# Antibody Fv design against KEOPS complex subunit Pcc1

The target is the KEOPS complex subunit Pcc1 from Thermococci.

Target sequence: MKPKRVQGKIVIEFPSEDIAEVVYTSVLYEHVSVPYRRSRVNFRREGRRIVLEIEANDSSAMRGTVNSYLRWIKVALDVLNI

Starting Fv, with its heavy chain (HC) and light chain (LC) each numbered sequentially: VH: QVQLQESGPGLVAPSQSLSITCTVSGFILTHYIVNWVRQPPGKGLEWLGMIAGGGYTSYNSALKSRLSISKDNSKSQVFLKMNSLHTDDTARYYCARQNLGRMLYWGQGTTLTVSS VL: DIVLTQSPASLSASVGETVTITCRASGNIDGNLAWYQQKQGKSPQLLVYSADDLEDGVPSRFSGSGSGTQYSLKINSLQPEDFGSYYCQHEKYPSATFGGGTKLEIK

Backbone model:
Amino acid sequence: MKPKRVQGKIVIEFPSEDIAEVVYTSVLYEHVSVPYRRSRVNFRREGRRIVLEIEANDSSAMRGTVNSYLRWIKVALDVLNI
Amino acid sequence: QVQLQESGPGLVAPSQSLSITCTVSGFILTHYIVNWVRQPPGKGLEWLGMIAGGGYTSYNSALKSRLSISKDNSKSQVFLKMNSLHTDDTARYYCARQNLGRMLYWGQGTTLTVSS
Amino acid sequence: DIVLTQSPASLSASVGETVTITCRASGNIDGNLAWYQQKQGKSPQLLVYSADDLEDGVPSRFSGSGSGTQYSLKINSLQPEDFGSYYCQHEKYPSATFGGGTKLEIK
């Protein structure tokens, strides 16, 4: 028997709202462009914070989803030379 | 509780422009994607476009040249604008909020009739 | 753009029967498919997401299945309240495409 879903929430706080907004906008493009069959994500900005709410089919899907979003955030920060 | 309510002009002449307002409550508009969907009388659902919490927009490619979606976060309102109306644009217009990529919350819709 | 073709366009069945509605995609959509029910004069309501996940509060007589380009909604033991229209939808950004719909009439 498989669990119906695995849930997680990640909050990332950045040094400023301006940084969070640039990262958010960059990652939002990836978020809306890449199909996810194994997970579903609410992705938002709250001031200096980026919030991910994730519902995944299993722990493997959760791990893959977290890794993808963190990788996209890192790329955005690298572009900002931070 | 999450609520969405559409309001619009009801009747518009061909070649004119449409503006429909979606007023939302029970959630913070900057946190969620809102979609626009229409349904002509006796016909199926047609996706028009969406606006993300940060303002990114995407549109149905067949209608993109005539559509504009915007919002006013301080008033909790999303706007659908459509130019160069035809009688074929007669439909019920809905706004719908996503949750985890699912259109779970729908307004009641507002009817637009395009008639000379 | 993905085109969704639903069949049948209309269907009549009796209370207690089991019906199946199909949705064919013009290309692989990897299970990113939802099913909606719309009763006369009402807004659409989500039944199924991710092809086979039942939305909370939806009766278990509804089930979705499929993969690739072929998807189905099955309604076991039809009830009077199941009468209405059913739409499949491709769950993808930046475009969300609906099927043409299936009108279910109960005799």
């Amino acid at each position: 028997m498989k669990p119906k879903r695995v849930q997680g929430k990640i909050v990332i706080e950045f040094p400023s709202e301006d940084i969070a907004e640039v990262v958010y906008t960059s990652v939002l493009y990836e978020h809306v462009s890449v199909p996810y069959r194994r997970s579903r994500v609410n992705f938002r900005r709250e001031g200096r914070r980026i919030v991910l709410e994730i519902e995944a089919n299993d722990s493997s899907a959760m791990r893959g989803t977290v890794n993808s979003y963190l990788r996209w955030i890192k790329v955005a920060l690298d572009v900002l030379n931070i | 509780q999450v609520q969405l309510q559409e309001s619009g002009p009801g009747l518009v002449a061909p070649s004119q422009s449409l503006s429909i307002t979606c007023t939302v409550s029970g959630f913070i508009l900057t946190h969620y994607i809102v979609n626009w969907v229409r349904q002509p009388p006796g016909k199926g659902l047609e996706w028009l476009g969406m606006i993300a919490g940060g303002g990114y927009t995407s549109y149905n490619s067949a209608l993109k040249s005539r559509l504009s979606i915007s919002k006013d976060n301080s008033k909790s309102q999303v706007f659908l604008k459509m130019n160069s109306l035809h009688t074929d644009d007669t439909a019920r217009y809905y706004c719908a909020r996503q949750n985890l990529g699912r259109m779970l919350y729908w307004g009641q819709g507002t009817t637009l009739t395009v008639s000379s | 753009d993905i085109v969704l073709t639903q069949s049948p366009a209309s269907l009549s069945a009796s209370v207690g029967e089991t019906v199946t509605i199909t949705c064919r995609a013009s290309g692989n959509i990897d299970g990113n498919l939802a099913w909606y029910q719309q009763k006369q004069g009402k807004s659409p309501q989500l039944l199924v997401y991710s092809a086979d996940d039942l939305e909370d509060g939806v009766p278990s007589r509804f089930s979705g299945s499929g993969s690739g380009t072929q998807y189905s909604l099955k309604i076991n033991s039809l009830q009077p309240e199941d009468f209405g229209s059913y739409y499949c939808q491709h769950e993808k950004y930046p475009s969300a495409t609906f099927g043409g719909g299936t009108k279910l009439e109960i005799k």

All structures and binding outcomes here are computed predictions, and none is an experimental measurement.

## Round 1: HC G55→D

With HC G55→D in CDR-H2, the modelled interface improves greatly, and this variant becomes the running best. Neither glycine nor aspartate has a steady target contact here. The contacts change on the other chain, where LC D30 gains a salt bridge with target R37 and LC K92 loses its hydrogen bond to the backbone of target S33. Aspartate adds negative charge and restricts the backbone more than glycine, so an indirect effect is plausible, but the contacts do not establish one.

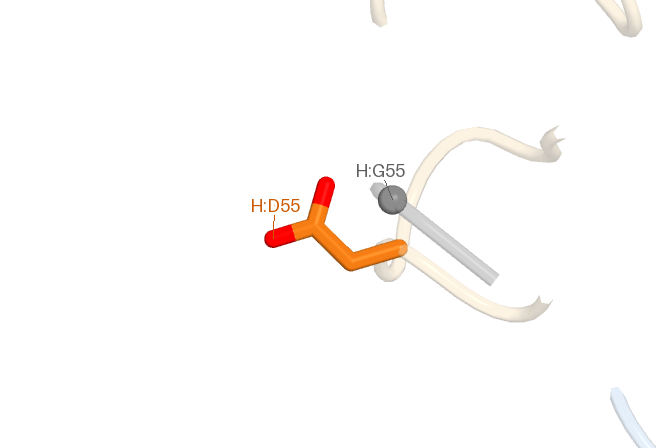
HC G55→D, with no target residue near enough to draw; close-ups show the old side chain in gray, the new one in orange and target residues in blue. Here and below, any dashes link polar atoms that lie close in one sampled model; the text goes by what most predictions agree on, which may be fewer bonds.

## Round 2: HC G101→K and LC E55→Y

Pairing HC G101→K in CDR-H3 with LC E55→Y in CDR-L2 makes the modelled interface deteriorate, and neither substitution is kept. HC G101 lies lightly against target Y36 and R40. The lysine instead hydrogen-bonds to the backbone of target L80 and N81, with the Fv docked in a different pose. LC position 55 has no steady contact in either form. A long cationic side chain may fit poorly beside target R40, although the two substitutions cannot be judged separately.

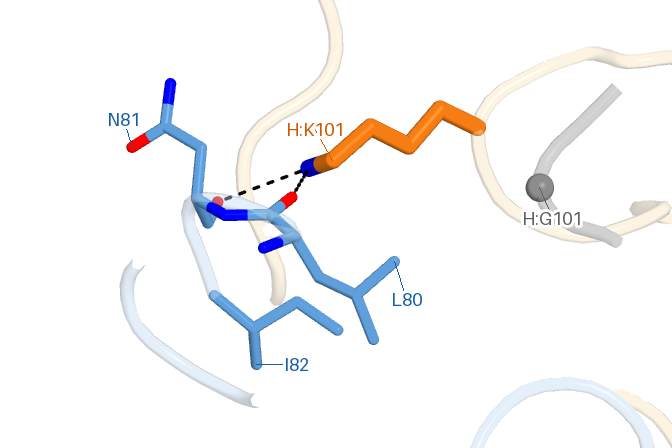
HC G101→K with target L80, N81 and I82, the old binder overlaid on the new pose.

## Round 3: LC D52→N and LC P94→I

After LC D52→N in CDR-L2 and LC P94→I in CDR-L3, the modelled interface is essentially unchanged in quality, so the running best stands. LC position 52 makes no steady contact before or after. The isoleucine packs against target V32, which the proline only grazes, and the pose shifts.

HC H31 gains hydrogen bonds to target N42 and E46, and HC G101 gains one to target Y36. Meanwhile, HC A52 and Y56 lose packing on target L28 and Y29 respectively, and HC L100 loses a backbone hydrogen bond to target N42. The gains and losses appear to cancel.

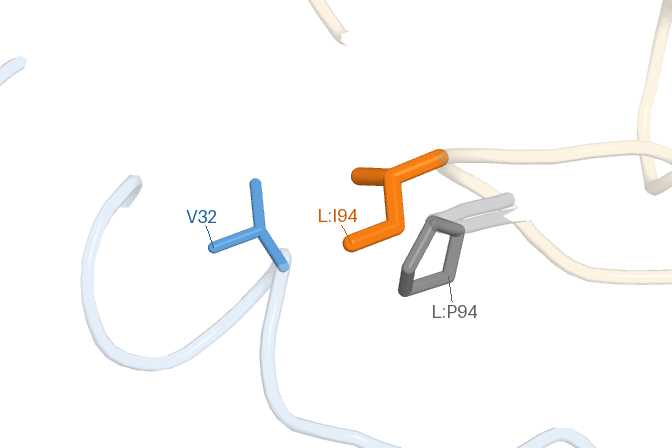
LC P94→I with target V32, the old binder overlaid on the new pose.

## Round 4: HC N99→L

The modelled interface deteriorates sharply with HC N99→L in CDR-H3, and the substitution is dropped. The asparagine hydrogen-bonds to N42 on a target strand, whereas the leucine variant has no reliably predicted pose. Leucine is similar in size but its side chain cannot hydrogen-bond, which suggests that this polar patch needs a partner that can.

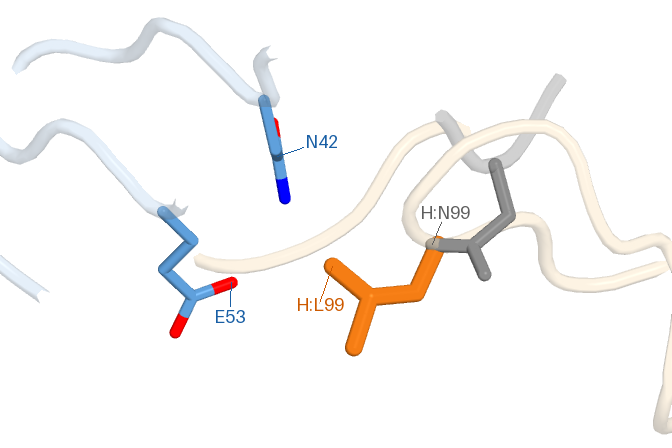
HC N99→L with target N42 and E53.

## Round 5: LC P94→N

LC P94→N improves the modelled interface and joins HC D55 in the running best. Where proline only brushes target V32, asparagine packs against it and hydrogen-bonds to its backbone. The backbones of HC H31, G54 and G101 also gain hydrogen bonds to target N42, Y24 and Y36 respectively, while HC L100 loses its bond to target N42.

The isoleucine in round 3 also packs on target V32, without a net gain. The amide's hydrogen bond may be the difference, though that round includes a second substitution.

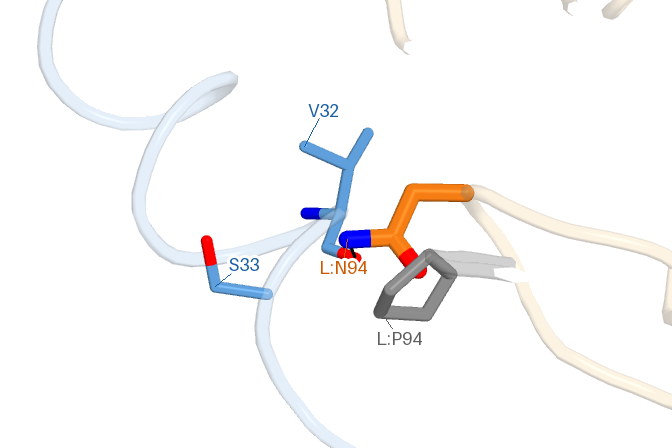
LC P94→N with target V32 and S33, the old binder overlaid on the new pose.

## Round 6: HC T30→D

With HC T30→D in CDR-H1, the modelled interface improves, and the aspartate is carried forward. The threonine just reaches target R44, and the aspartate just reaches target Y24. Elsewhere, HC G54 loses its backbone hydrogen bond to target Y24. These contacts do not explain the gain. A negative charge in the neighbourhood of target R44 may help at a distance, but no salt bridge appears.

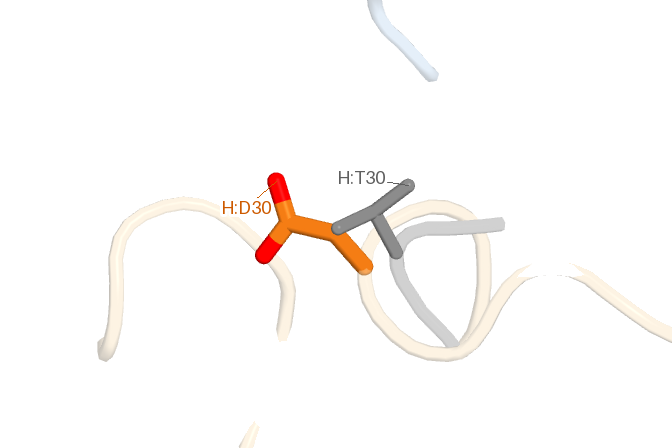
HC T30→D, with no target residue close enough to be shown.

## Round 7: LC Y93→T

Substituting LC Y93→T in CDR-L3 causes the modelled interface to deteriorate, so tyrosine stays. Its ring packs against target H31, V32 and Y36, and it hydrogen-bonds to the backbone of target V41, linking a helix, a loop and a strand. Threonine keeps the packing on target V32 and hydrogen-bonds to target Y36, but seems too short to span the site. A salt bridge gained between LC D30 and target R37 does not make up the loss.

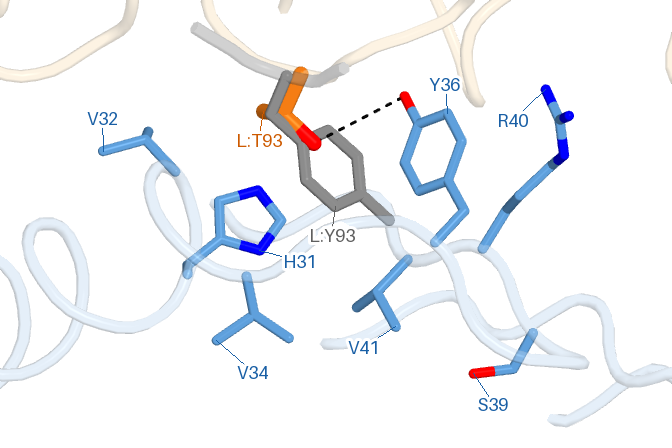
LC Y93→T among target residues including H31, V32, Y36 and V41.

## Round 8: LC Y93→R

Under LC Y93→R, the modelled interface deteriorates markedly, and the running best is retained. Arginine packs on the same target residues as tyrosine: H31, V32 and Y36. However, it hydrogen-bonds to the backbone of target H31 and V34 instead of V41. Reach alone is apparently insufficient, and a flexible, charged side chain may be a poor replacement for a rigid, neutral ring in this partly hydrophobic site.

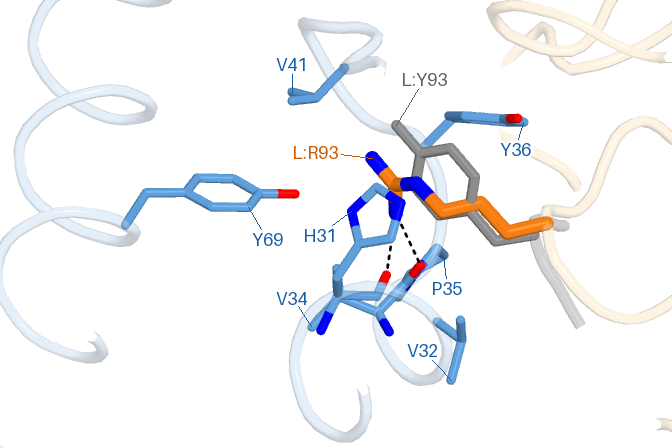
LC Y93→R among target residues including H31, V32, V34, Y36 and V41.

## Round 9: HC D30→E and HC L100→V

HC D30→E and HC L100→V together produce a large deterioration of the modelled interface, and both are discarded. The glutamate only skims target Y24, as the aspartate does. In CDR-H3, the leucine packs on target R40, V41, N42 and E55, with backbone hydrogen bonds to R40 and N42 in the running best's model. Valine retains only the packing on target R40 and E55.

HC N99 also loses its hydrogen bond to target N42, while HC R102 gains a salt bridge with target E55. The shorter, β-branched valine is the likelier cause, but this round does not isolate it.

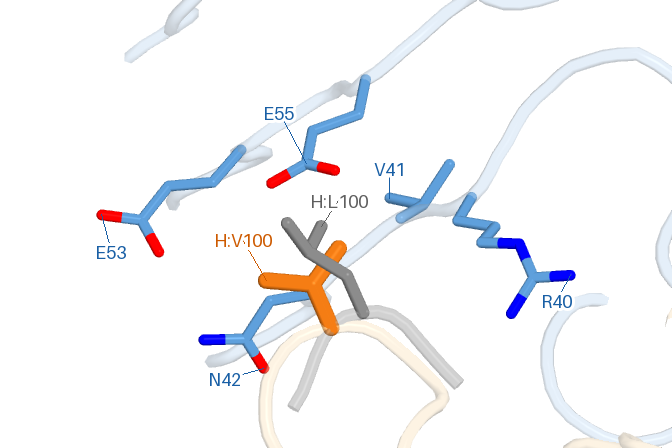
HC L100→V with target R40, V41, N42, E53 and E55.

## Round 10: HC G53→E and HC Y56→W

The modelled interface deteriorates substantially when CDR-H2 takes both HC G53→E and HC Y56→W, and neither is kept. The glycine sits lightly against target Y24 and L28, whereas glutamate packs on target Y24 and hydrogen-bonds to it and to the backbone of target R45. The tyrosine packs along the target helix at L28, Y29 and V32, but tryptophan only grazes V32.

LC Y93 loses its hydrogen bond to target V41, and LC N94 loses both its bond and its packing at target V32. Extra bulk at either substituted position may push the Fv off the helix.

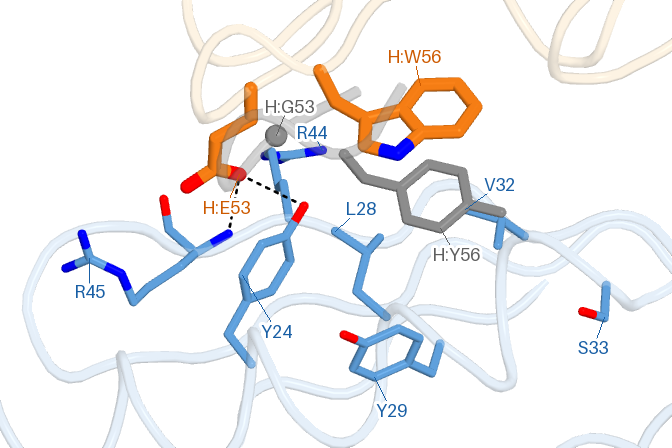
HC G53→E and HC Y56→W with target residues including Y24, L28, Y29, V32 and R45.

## Round 11: LC Y93→S

LC Y93→S brings a steep deterioration of the modelled interface, and tyrosine remains. Serine packs only on target Y36, giving up the contacts with target H31, V32 and V41. Neighbouring LC N94 loses its hydrogen bond to the backbone of target V32, although HC R102 gains a salt bridge with target E55. Threonine, arginine and serine all lack the ring and all miss the target V41 backbone, so either feature or both may matter.

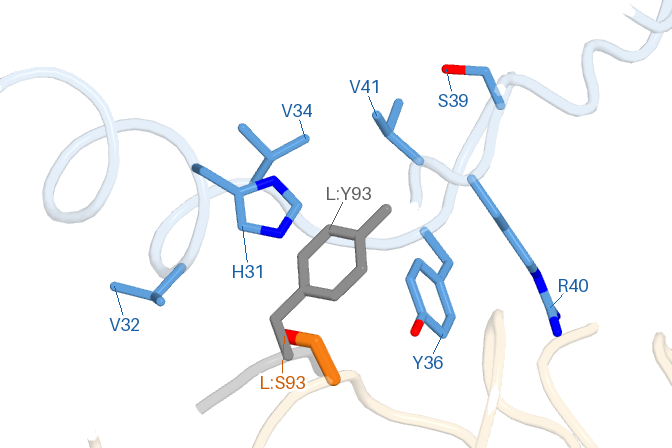
LC Y93→S among target residues including H31, V32, Y36 and V41.

## Round 12: HC D30→K

With HC D30→K, the modelled interface deteriorates greatly, so the aspartate is kept. Its slight contact with target Y24 disappears, and lysine finds no steady partner. So small a contact change hardly explains the result. Electrostatics is a reasonable inference, since aspartate does better than neutral threonine and much better than lysine. The glutamate in round 9 cannot test this idea because it comes with HC L100→V.

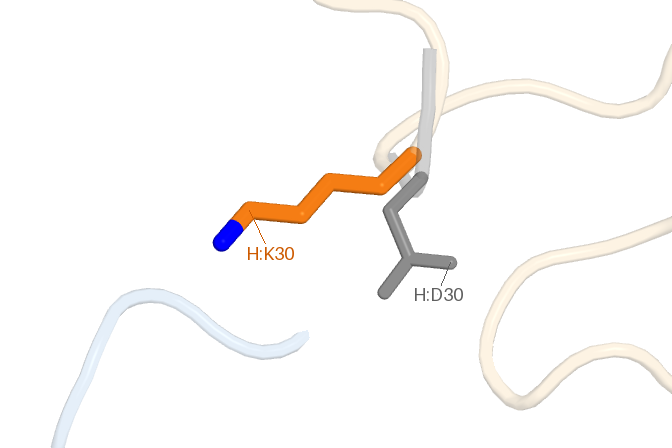
HC D30→K, with no target residue within drawing distance.

## Round 13: HC Q98→L and HC N99→Y

Combining HC Q98→L and HC N99→Y in CDR-H3 improves the modelled interface, and both enter the running best. HC position 98 makes only glancing contact with target Y36 in either form. At HC position 99, asparagine's hydrogen bond to target N42 gives way to a tyrosine that packs on target N42 and E53 and hydrogen-bonds to E53.

LC K92 gains a backbone hydrogen bond to target Y36. HC G101 loses its bond to that residue, and HC L100 loses its bond to target R40 and its packing on target E55. Unlike the leucine of round 4, tyrosine adds surface while retaining a polar group. That could explain the gain, but a contribution from HC L98 cannot be excluded.

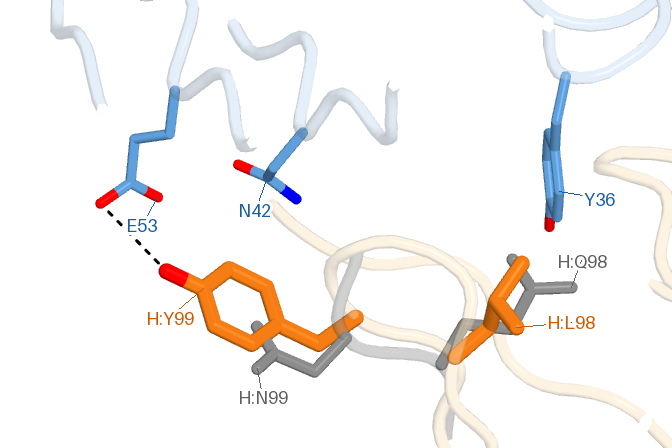
HC N99→Y and HC Q98→L with target Y36, N42 and E53.

## Round 14: HC Y99→L and LC S50→G

On making HC Y99→L and LC S50→G, the modelled interface deteriorates severely, and both are rejected. In the running best, the tyrosine engages target N42 and E53, and the CDR-L2 serine hydrogen-bonds to target R40. The variant lacks both hydroxyl groups and yields no dependable pose. This echoes the leucine result in round 4, so the separate cost of losing the serine is unknown.

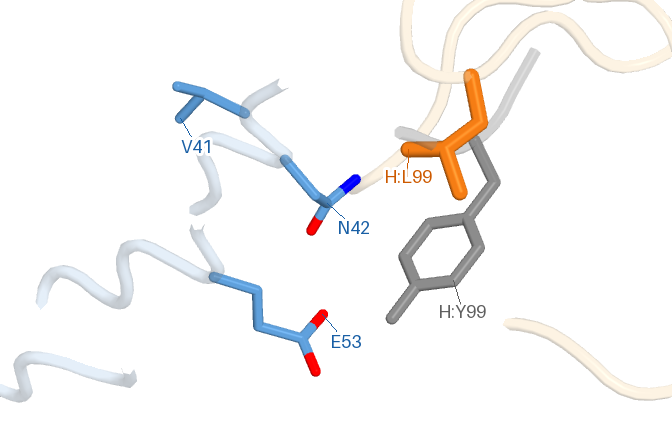
HC Y99→L with target V41, N42 and E53, the variant overlaid on the earlier design's pose.

## Round 15: HC L100→G

HC L100→G makes the modelled interface deteriorate by a wide margin, and leucine is retained. Its side chain lies across target R40, V41, N42 and E53, whereas glycine offers only a backbone hydrogen bond to target R40. HC Y99 also loses packing on target E53, LC N32 loses its hydrogen bond to the backbone of target Y36, and LC D53 loses its salt bridge with target R5. This single substitution suggests that the leucine both covers the strand surface and steadies the surrounding contacts.

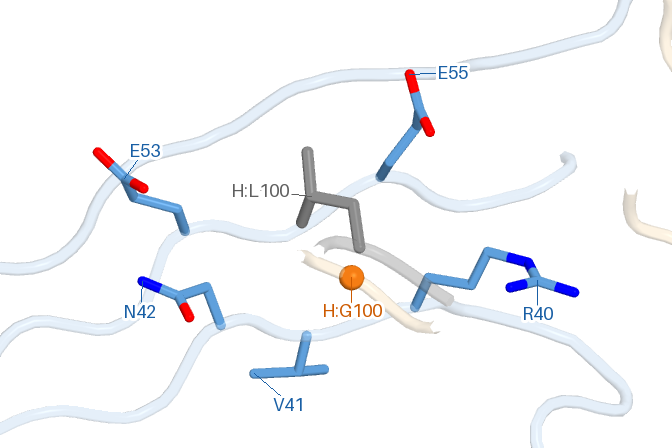
HC L100→G with target R40, V41, N42, E53 and E55.

## Final design

The overall best is the round 13 design, carrying HC T30→D, G55→D, Q98→L and N99→Y together with LC P94→N. Its interface is modelled with confidence and is predicted to be far better than that of the starting Fv.

Final sequence: VH: QVQLQESGPGLVAPSQSLSITCTVSGFILDHYIVNWVRQPPGKGLEWLGMIAGGDYTSYNSALKSRLSISKDNSKSQVFLKMNSLHTDDTARYYCARLYLGRMLYWGQGTTLTVSS VL: DIVLTQSPASLSASVGETVTITCRASGNIDGNLAWYQQKQGKSPQLLVYSADDLEDGVPSRFSGSGSGTQYSLKINSLQPEDFGSYYCQHEKYNSATFGGGTKLEIK

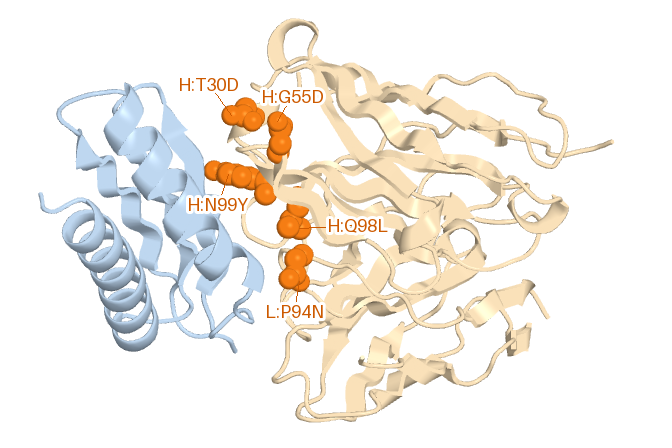
The whole final complex, with the target in pale blue, the binder in pale orange and side chains that differ from the start as orange spheres.

## What the target wants from a binder

On the target strands, the predictions favor a hydrogen-bonding side chain at HC 99, with tyrosine reaching target N42 and E53, and leucine at HC 100 covering target R40 to N42. Around target H31, V32 and Y36, they favor tyrosine at LC 93, which also reaches the V41 backbone, and asparagine at LC 94 to bond with the V32 backbone. Aspartate is favored at HC 30 and HC 55 despite little or no direct contact.

The final model also pairs LC E91 and S50 with target R40, LC D53 and Y49 with target R5, and HC R102 with target E55. HC H31 rests on target R44 and E46, and HC Y56 on target Y29 and V32. None of these binder residues is tested on its own.

The predictions disfavor leucine at HC 99, glycine at HC 100, lysine at HC 30, and threonine, serine or arginine at LC 93. Valine at HC 100, lysine at HC 101 and larger side chains at HC 53 and HC 56 also warrant caution, although each appears only in a paired substitution.